# Side-chain chemistry of a minibinder against a DUF1795 domain

A surface that mixes acidic, small polar and aromatic side chains poses a double problem: a binder must cover the rings while replacing the hydrogen bonds that polar groups make with water. Such a surface spans the strands and loops of a DUF1795 domain-containing protein from an Oscillospiraceae bacterium, approached here with an 85-residue helical minibinder. All structures are models, and every binding outcome is predicted from them rather than measured.

Target sequence: MNNTILLECENFSLSLDFQVFESDISYSSNTILSVSVSSEGFSASTTMDIDIKDIQTFCNELQKTYDSLKGEAKIQEPYGNQQYILFTGDKKGHIFVSGMLNSNGASGFWQELKFENCLDQTFLPQFLRKLTALSSKYTK

Starting binder: MSKEELREIFENAVSNYDDADFEEFIKNFSREDLLRLKDFILEELKELEAEGDEDLEELKRLFYQMAKNAQKVKVLIEAEEKASN

Predicted complex (target, then binder):
């Protein structure tokens, strides 16, 4: 069953696909998040190794950011500053999205994309609703 | 698997690291041993990052790559187990 959650705007798209390993839930590395981003003609596809329990925190923080148009919410790999996706409020009615994604590719050459864009916040409610529904399966 | 065993595996892999050799070596590990190895690698990376030494960036990227390879093998084992059932 495909569990892809999309955020698509005119000059930015983000696709998140979660593969949760439920038998591993007690470990900090229990989910493969497949990420595809397109921002202003640049694109990347890679995976992030995450803890699905952290997605509940992210959803709560993104909801607060959406409601107040300030603050931030971040999806971060648990090790280092290697990969993340960050949403921030600008106090003017927009939410910025930014991040760093990387991959070693099939040939072992390092690739990375650092991106940023401004979202029309009208696209966030559906994205957040789907993501919250997914994350709630792994919390009490 | 003990912490001493994990350290030995980790240090041997670092000493002449190659993605394909590492993948081949660990592909026969159980899922749980792969998770323990990955957690060990991630702790070593976290300690390396805490030192804050820019001269260690190549080593940080090596440890990061090792963790991603262990995850890749775990995913392949999961897929094979599903196909067999």
């Amino acid at each position: 069953m495909n569990n892809t959650i999309l955020l698509e705007c005119e000059n930015f798209s983000l696709s998140l696909d979660f593969q949760v390993f439920e038998s591993d839930i007690s470990y900090s590395s229990n989910t493969i998040l497949s990420v595809s981003v397109s921002s202003e003609g640049f694109s990347a596809s890679t995976t992030m190794d995450i803890d699905i329990k952290d997605i509940q925190t992210f959803c709560n923080e993104l909801q607060k950011t959406y409601d107040s148009l300030k603050g931030e919410a971040k999806i971060q790999e648990p090790y280092g500053n290697q990969q993340y996706i960050l949403f921030t409020g600008d106090k003017k009615g927009h939410i910025f999205v930014s991040g760093m994604l990387n991959s070693n590719g099939a040939s072992g050459f390092w690739q990375e994309l650092k991106f940023e864009n401004c979202l029309d916040q009208t696209f966030l409610p559906q994205f957040l609703r789907k993501l919250t529904a997914l994350s709630s399966k792994y919390t009490k | 698997m003990s912490k001493e065993e994990l350290r030995e595996i980790f240090e041997n892999a670092v000493s002449n690291y190659d993605d394909a050799d590492f993948e081949e070596f660990i592909k026969n590990f159980s899922r749980e041993d792969l998770l323990r190895l990955k957690d060990f690698i991630l702790e070593e990376l976290k300690e390396l990052e805490a030192e804050g030494d820019e001269d260690l960036e190549e080593l940080k990227r090596l440890f990061y790559q090792m963790a991603k390879n262990a995850q890749k093998v775990k995913v392949l084992i999961e897929a094979e187990e599903k196909a067999s059932n």

The binder faces the target with helix 3 (including positions 31 to 49) and helix 4 (including 57 to 84). Mutations are always in the binder, and their contact partners belong to the target. Each mutant is built on and compared with the incumbent, the best design so far.

## Arg61→Asn/Glu78→Tyr

Arg61 rests on target Trp110, and Glu78 lies against Phe21, near the like-charged Asp24. With both mutations installed, the binder is predicted to be about equivalent, and the starting design stays. Asn61 has no stable partner, while Tyr78 still covers Phe21. Relief of repulsion may offset lost packing.

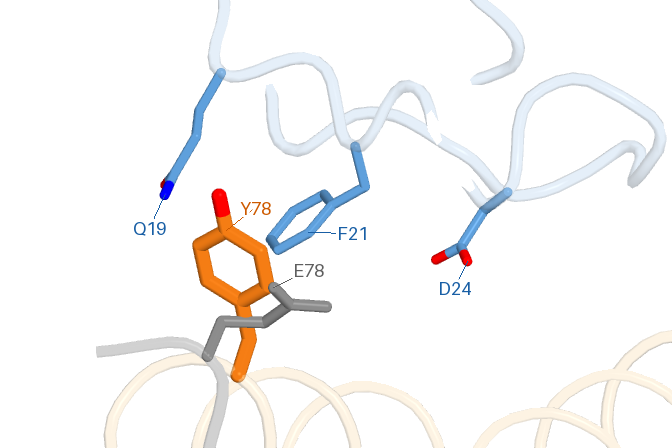
Glu78→Tyr beside target Gln19, Phe21 and Asp24, with the old side chain gray, the new one orange and target residues blue. Each close-up shows one of several predicted models, with close polar atoms joined by dashes; a bond that most other predictions lack is treated as absent in the text.

## Glu32→Ala/Leu42→Gly

Glu32 hydrogen-bonds to target Tyr27, and Leu42 packs against Tyr79. The mutant underperforms the incumbent in the model and is dropped. It cannot be placed reliably on the target. Both mutations remove contacting atoms, and glycine may also loosen helix 3.

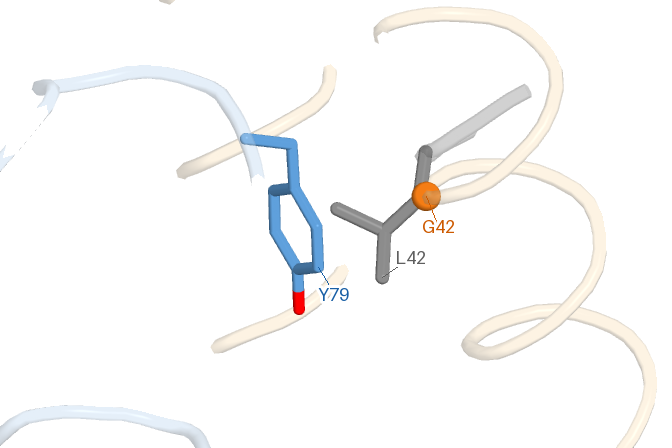
Leu42→Gly beside target Tyr79.

## Leu35→Asn/Lys68→Arg/Lys74→Leu

Leu35 touches target Asp24 and Tyr27, Lys68 engages Glu77 and the Thr47 backbone, and Lys74 pairs with Asp24. When these mutations enter, predicted affinity rises, making this the incumbent.

Asn35 keeps the packing and hydrogen-bonds to Asp24. Arg68 retains lysine's partners and adds the Thr47 side chain and a salt bridge to Asp49. Leu74 only grazes Phe21 and Asp24, but binder Arg31 now pairs with that aspartate. Richer polar bonding plausibly helps, though the contributions are not separated.

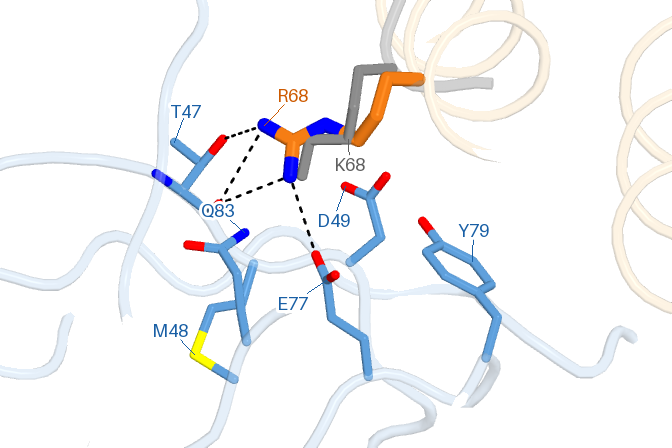
Lys68→Arg among target residues including Thr47, Asp49 and Glu77.

## Glu49→Gln

Binder Glu49 only brushes target Tyr79, Gly80 and Gln82. With glutamine, the binder is expected to hold the target less firmly, and the mutation is discarded. Gln49 bonds to the Tyr79 backbone, while binder Asp39 loses a bond to Ser28. These small shifts do not clearly explain the decline.

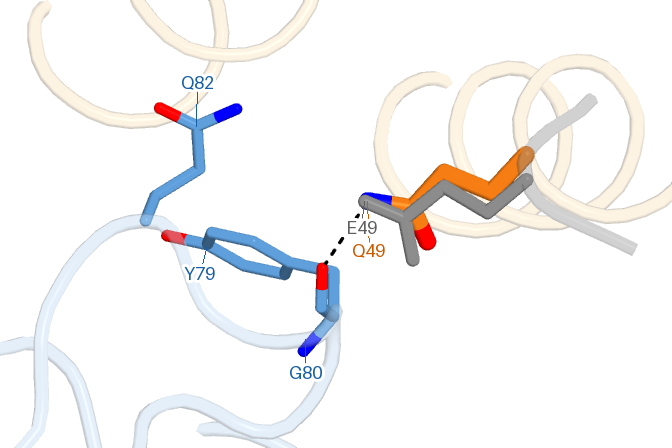
Glu49→Gln beside target Tyr79, Gly80 and Gln82.

## Leu42→His/Gln65→Arg/Glu78→Tyr

Leu42 meets target Tyr79, Gln65 lightly touches Asn104, and Glu78 covers Phe21. Modeling suggests that the mutant roughly retains its affinity, so the incumbent stands. The binder docks differently, with His42 against Tyr27 and Ser29 and neither Arg65 nor Tyr78 steadily engaged. The similar result thus reflects a different interface.

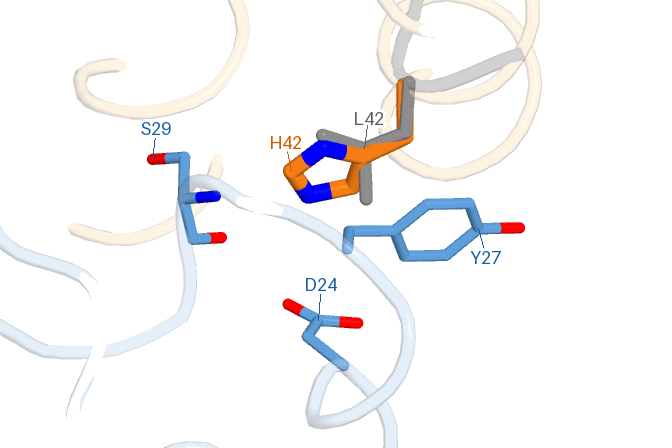
Leu42→His with target Asp24, Tyr27 and Ser29, the old binder superimposed on the new pose.

## Leu42→His/Glu78→Tyr

The same leucine on target Tyr79 and glutamate on Phe21 are replaced, with Gln65 kept. This pair is predicted to give a superior binder and is carried forward.

His42 preserves the Tyr79 packing and hydrogen-bonds to Ser28. Tyr78 covers Phe21 and bonds to Asp24. Polar rings probably suit these spots because they can pack and hydrogen-bond at once. The previous mutant differs only by Arg65, which apparently cancels the benefit.

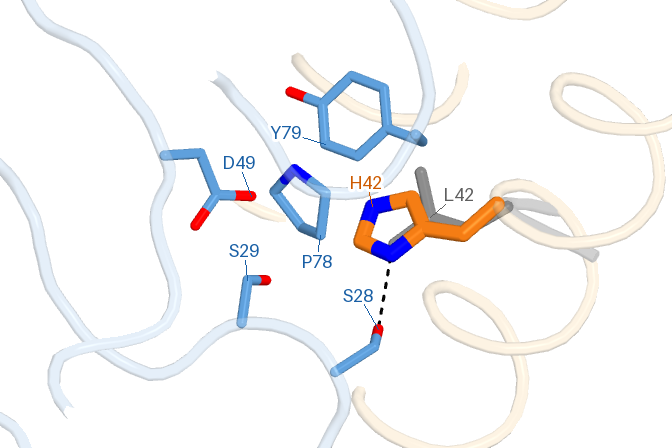
Leu42→His among target residues including Ser28, Asp49 and Tyr79.

## Glu32→Tyr/Leu45→Ile/Val75→Tyr

Glu32 skims target Tyr27, Leu45 rests on Tyr79, and Val75 meets Ile32. In the model, the mutant falls far below the incumbent and is set aside. No dependable pose emerges. Bulky tyrosines may crowd the interface, or β-branched isoleucine may fit the helix poorly.

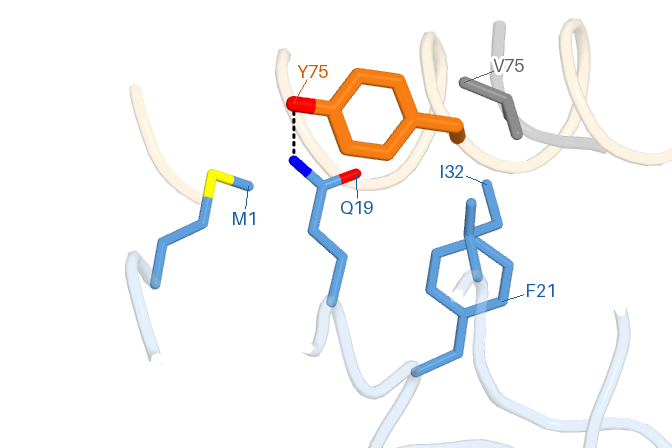
Val75→Tyr with target Met1, Gln19, Phe21 and Ile32.

## Asp39→Glu/Tyr64→Glu/Gln71→Asn

Asp39 contacts target Tyr27 and Ser28, and Gln71 lies against Asp49. Tyr64 bonds to Glu77 and Gln83 amid Tyr79, Gln82 and Trp110. On making these mutations, computed affinity falls, and the incumbent remains.

The pose shifts: Glu39 disengages, Glu64 scarcely reaches Ser28, and Asn71 meets Phe21, Ile32 and Asp24. Swapping a well-packed ring for an acid near Glu77 is a plausible, though untested, cause.

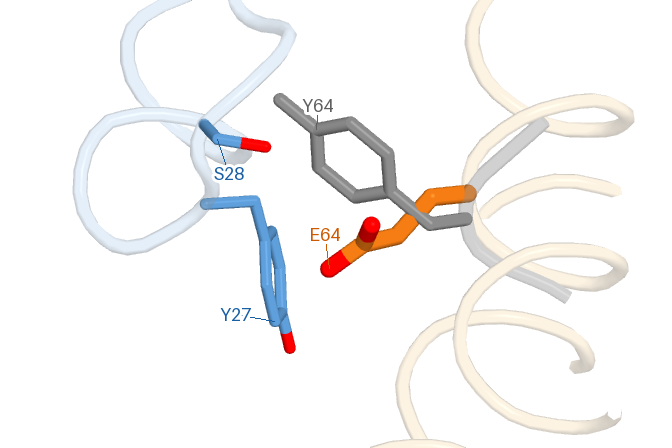
Tyr64→Glu with target Tyr27 and Ser28, the old binder superimposed on the new pose.

## Arg61→Asn

Arg61 lies across target Trp110. With asparagine, the binder is expected to hold about as firmly, and the incumbent is kept. Asn61 makes no lasting contact, while binder Ala67 settles against Tyr79. The arginine's packing seems dispensable in this background.

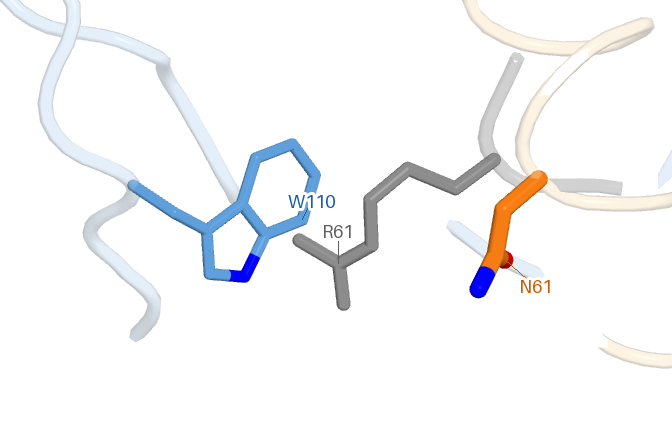
Arg61→Asn beside target Trp110.

## Arg31→Lys/Tyr78→Met

Arg31 bonds to target Ser23 and pairs with Asp24, while Tyr78 engages Phe21 and Asp24. Modeling suggests a loss of affinity, and neither mutation is kept. The binder moves, leaving both new residues without steady partners. Methionine lacks the hydroxyl and lysine the broad guanidinium, so the hold on this loop probably suffers.

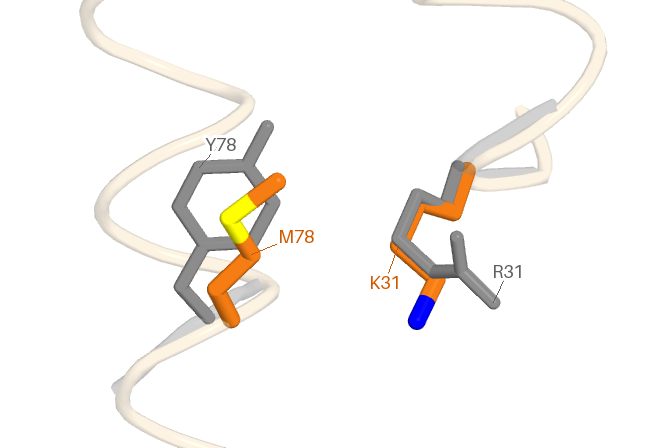
Tyr78→Met and Arg31→Lys, the old binder superimposed on the new pose, with no target residue near enough to draw.

## Asp39→Glu/His42→Phe/Tyr78→Glu

Asp39 and His42 both bond to target Ser28 while packing against Tyr27 and Tyr79, respectively, and Tyr78 engages Phe21 and Asp24. The mutant is predicted to be a far inferior binder and is rejected. Its placement is uncertain, but phenylalanine cannot replace histidine's hydrogen bond, and Glu78 may repel Asp24.

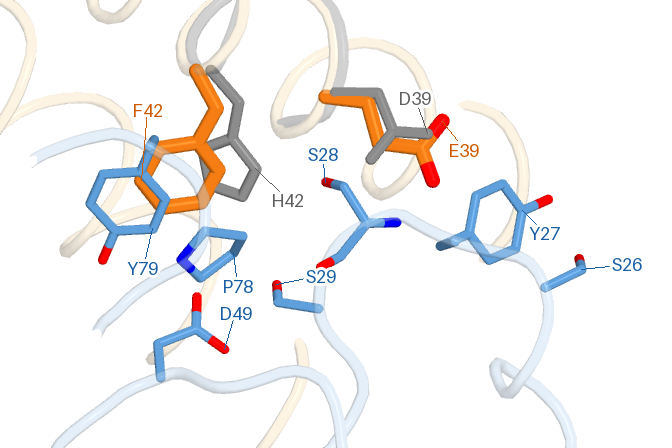
His42→Phe and Asp39→Glu with target residues including Tyr27, Ser28 and Tyr79, the mutant superimposed on the earlier pose.

## Gln71→Asn

Gln71 packs against target Asp49. In the model, the mutant far outperforms the incumbent and replaces it.

Asn71 hydrogen-bonds to Asp49 and touches Ile32. Binder His42 also bonds to Asp49 and Lys38 to the Ser29 backbone, while Asp39 releases Tyr27 and Ser28. The shorter amide seems to let polar groups gather around Asp49. Its earlier appearance, alongside Glu39 and Glu64, evidently masked this potential.

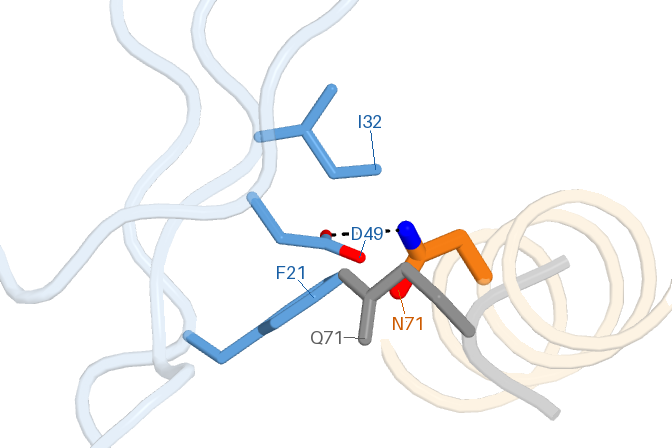
Gln71→Asn with target Phe21, Ile32 and Asp49.

## Glu11→Arg/Glu49→Gln/Arg68→Lys

Glu11, in helix 1, has no steady target contact, and Glu49 touches target Asn81. Arg68 now bonds to Thr46, Thr47, Asn102 and Asn104. When these mutations are introduced, predicted affinity drops, and the incumbent stays.

Arg11 remains unengaged, Gln49 grazes Tyr79 and Gly80, and Lys68 hardly reaches Thr46, Thr47 and Asn102. The lost arginine network may matter, although Gln49 was also unfavorable alone.

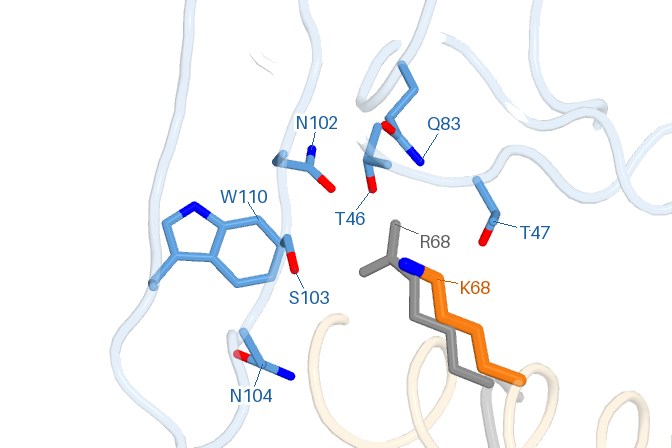
Arg68→Lys among target residues including Thr46, Thr47, Asn102 and Asn104.

## Arg61→Asn/Ser84→Ala

Arg61 touches target Trp110 and now bonds through its own backbone to Asn104, while Ser84 has no stable partner. The mutant is expected to hold less firmly and is dropped.

Asn61 still meets Trp110, but binder positions 61 and 65 both lose backbone bonds to Asn104. Since Asn61 was neutral before, either the changed interface depends more on arginine or Ala84 acts indirectly.

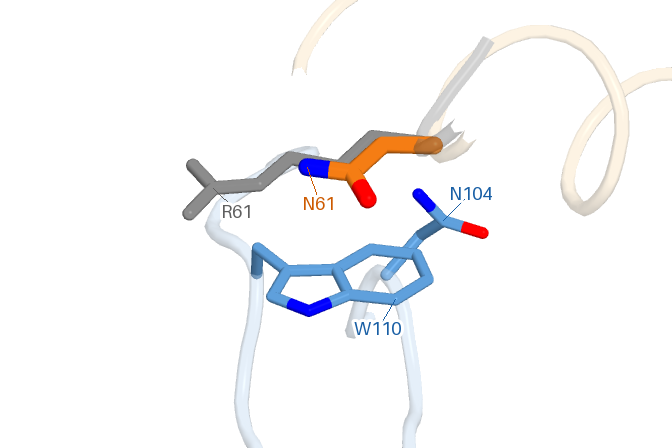
Arg61→Asn beside target Asn104 and Trp110.

## Leu45→Lys

Leu45 packs against target Tyr79. Modeling suggests that lysine here costs a great deal of affinity, so leucine stays.

Lys45 still touches Tyr79 and gains a salt bridge to Glu77, but binder Tyr64 loses its Glu77 bond and Gln82 packing. The lysine may compete with tyrosine for the acid while placing charge in a spot better left nonpolar.

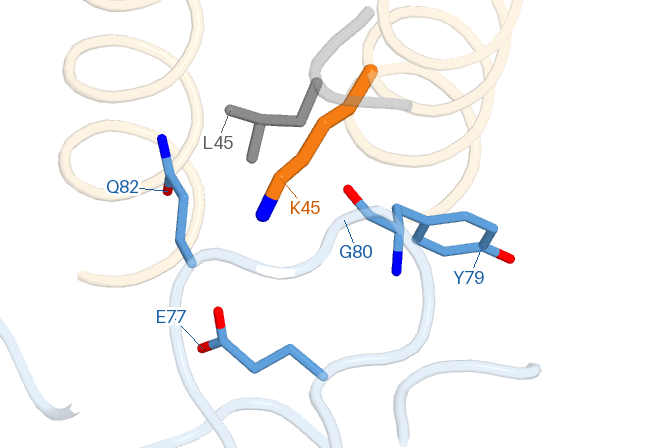
Leu45→Lys with target Glu77, Tyr79, Gly80 and Gln82.

## Glu49→Ala/Arg68→Lys/Tyr78→Glu

Glu49 touches target Asn81, Arg68 links the threonines and asparagines, and Tyr78 engages Phe21, Ser23 and Asp24. With these mutations installed, the binder is predicted to be far inferior, leaving the incumbent in place.

Ala49 loses contact, Lys68 bonds only to Thr47, and Glu78 keeps only Phe21. Weakening separate anchors together probably accounts for the size of the loss.

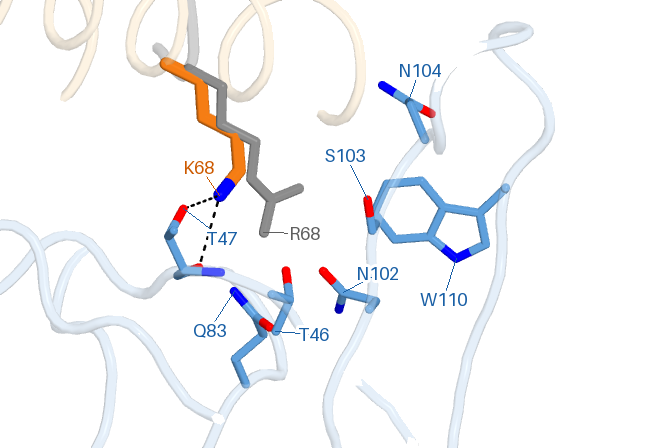
Arg68→Lys with target residues including Thr47, Asn102 and Trp110.

## Arg31→Phe/Tyr64→Leu/Leu74→Pro

Arg31 pairs with target Asp24, Tyr64 bonds to Glu77 and packs broadly beside Trp110, and Leu74 covers Phe21. The mutant badly underperforms in the model and is discarded. No trustworthy complex results. Phenylalanine and leucine cannot supply the polar bonds, and proline probably distorts helix 4.

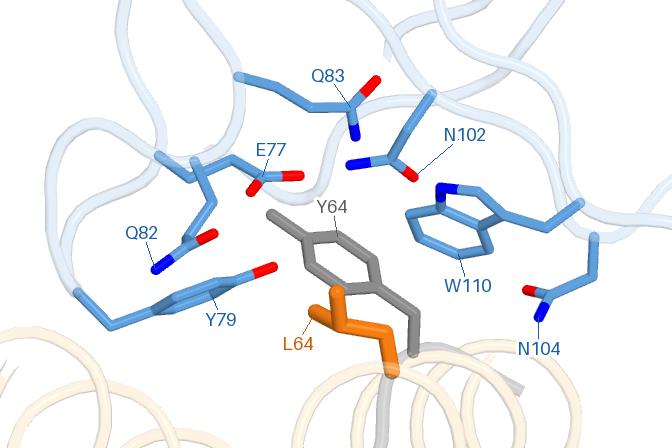
Tyr64→Leu with target residues including Glu77, Gln82 and Trp110, the mutant superimposed on the earlier pose.

## Arg68→Lys

Arg68 bonds to target Thr46, Asn102 and Asn104 and to the backbone of Thr47 and Asn102. With lysine alone substituted, predicted affinity falls, and arginine is retained.

Lys68 merely brushes Thr46, Thr47 and Ser103. Binder His42 also loses its packing on Asp49, and Lys60 on Gln82. Because charge is conserved, the guanidinium's reach and multiple hydrogen-bond donors appear to be what counts.

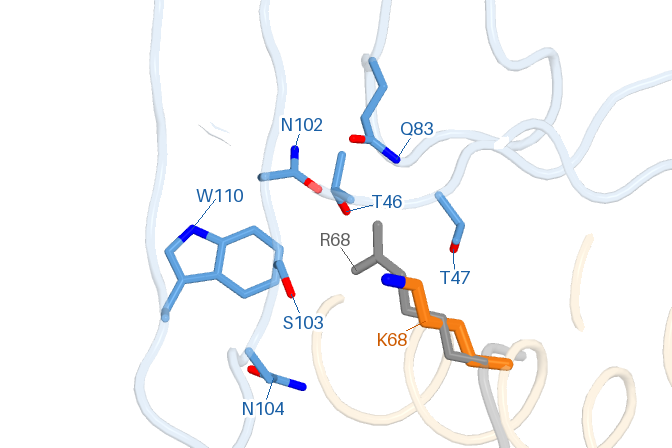
Arg68→Lys with target residues including Thr46, Thr47 and Ser103.

## Lys46→Leu/Arg68→Lys

Lys46 lies against target Tyr79, and Arg68 makes the same polar network. The mutant is expected to hold less firmly and is not adopted. Leu46 maintains the Tyr79 contact, but Lys68 bonds only to Thr47. The decline resembles that with Lys68 alone, suggesting that leucine offers little compensation.

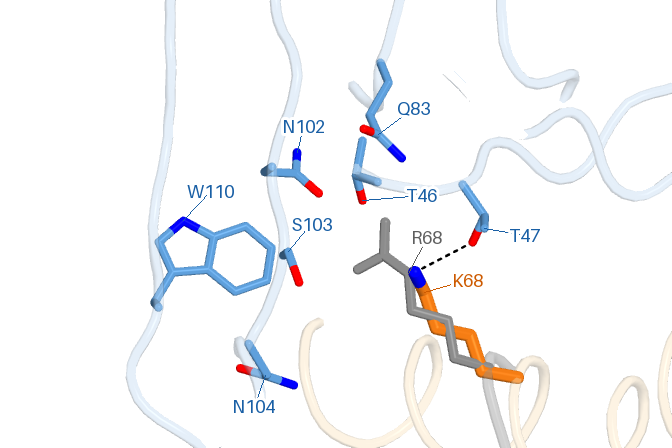
Arg68→Lys near target residues including Thr47, Asn102 and Asn104.

## The resulting design

The best design carries Leu35→Asn/Leu42→His/Lys68→Arg/Gln71→Asn/Lys74→Leu/Glu78→Tyr. It is predicted to bind far better than the start, with a confidently modeled interface.

Final binder: MSKEELREIFENAVSNYDDADFEEFIKNFSREDLNRLKDFIHEELKELEAEGDEDLEELKRLFYQMARNANKVLVLIYAEEKASN

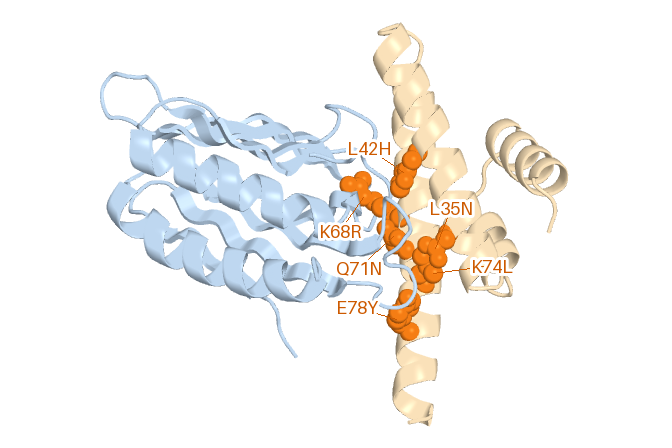
The final complex, with the target pale blue, the binder pale orange and side chains that differ from the start as orange spheres.

## What the predictions favor

The predictions favor hydrogen-bond donors of the right reach, flanked by packing on the target's rings. Single mutations give the clearest evidence: arginine at binder position 68 for target Thr46, Thr47, Asn102 and Asn104, a short amide at 71 for Asp49, and leucine rather than lysine at 45 against Tyr79.

Combined mutations lend less direct support to histidine at 42, between target Asp49 and Tyr79, and tyrosine at 64, between Glu77 and Trp110. Around target Phe21 and Asp24, the favored arrangement has Arg31, Asn35 and Tyr78 bonding to the acid, with Leu74, Val75 and Tyr78 covering the ring. Binder Glu49, Arg61 and Gln65 are best kept, although the value of Arg61 appears to depend on context.

The models caution against treating lysine as equivalent to arginine, placing acids beside target Asp24 or Glu77, and introducing glycine or proline into the contacting helices, though only the first is tested in isolation. A new salt bridge or hydrogen bond is no guarantee of better predicted binding, especially when a neighbor loses its partner in exchange.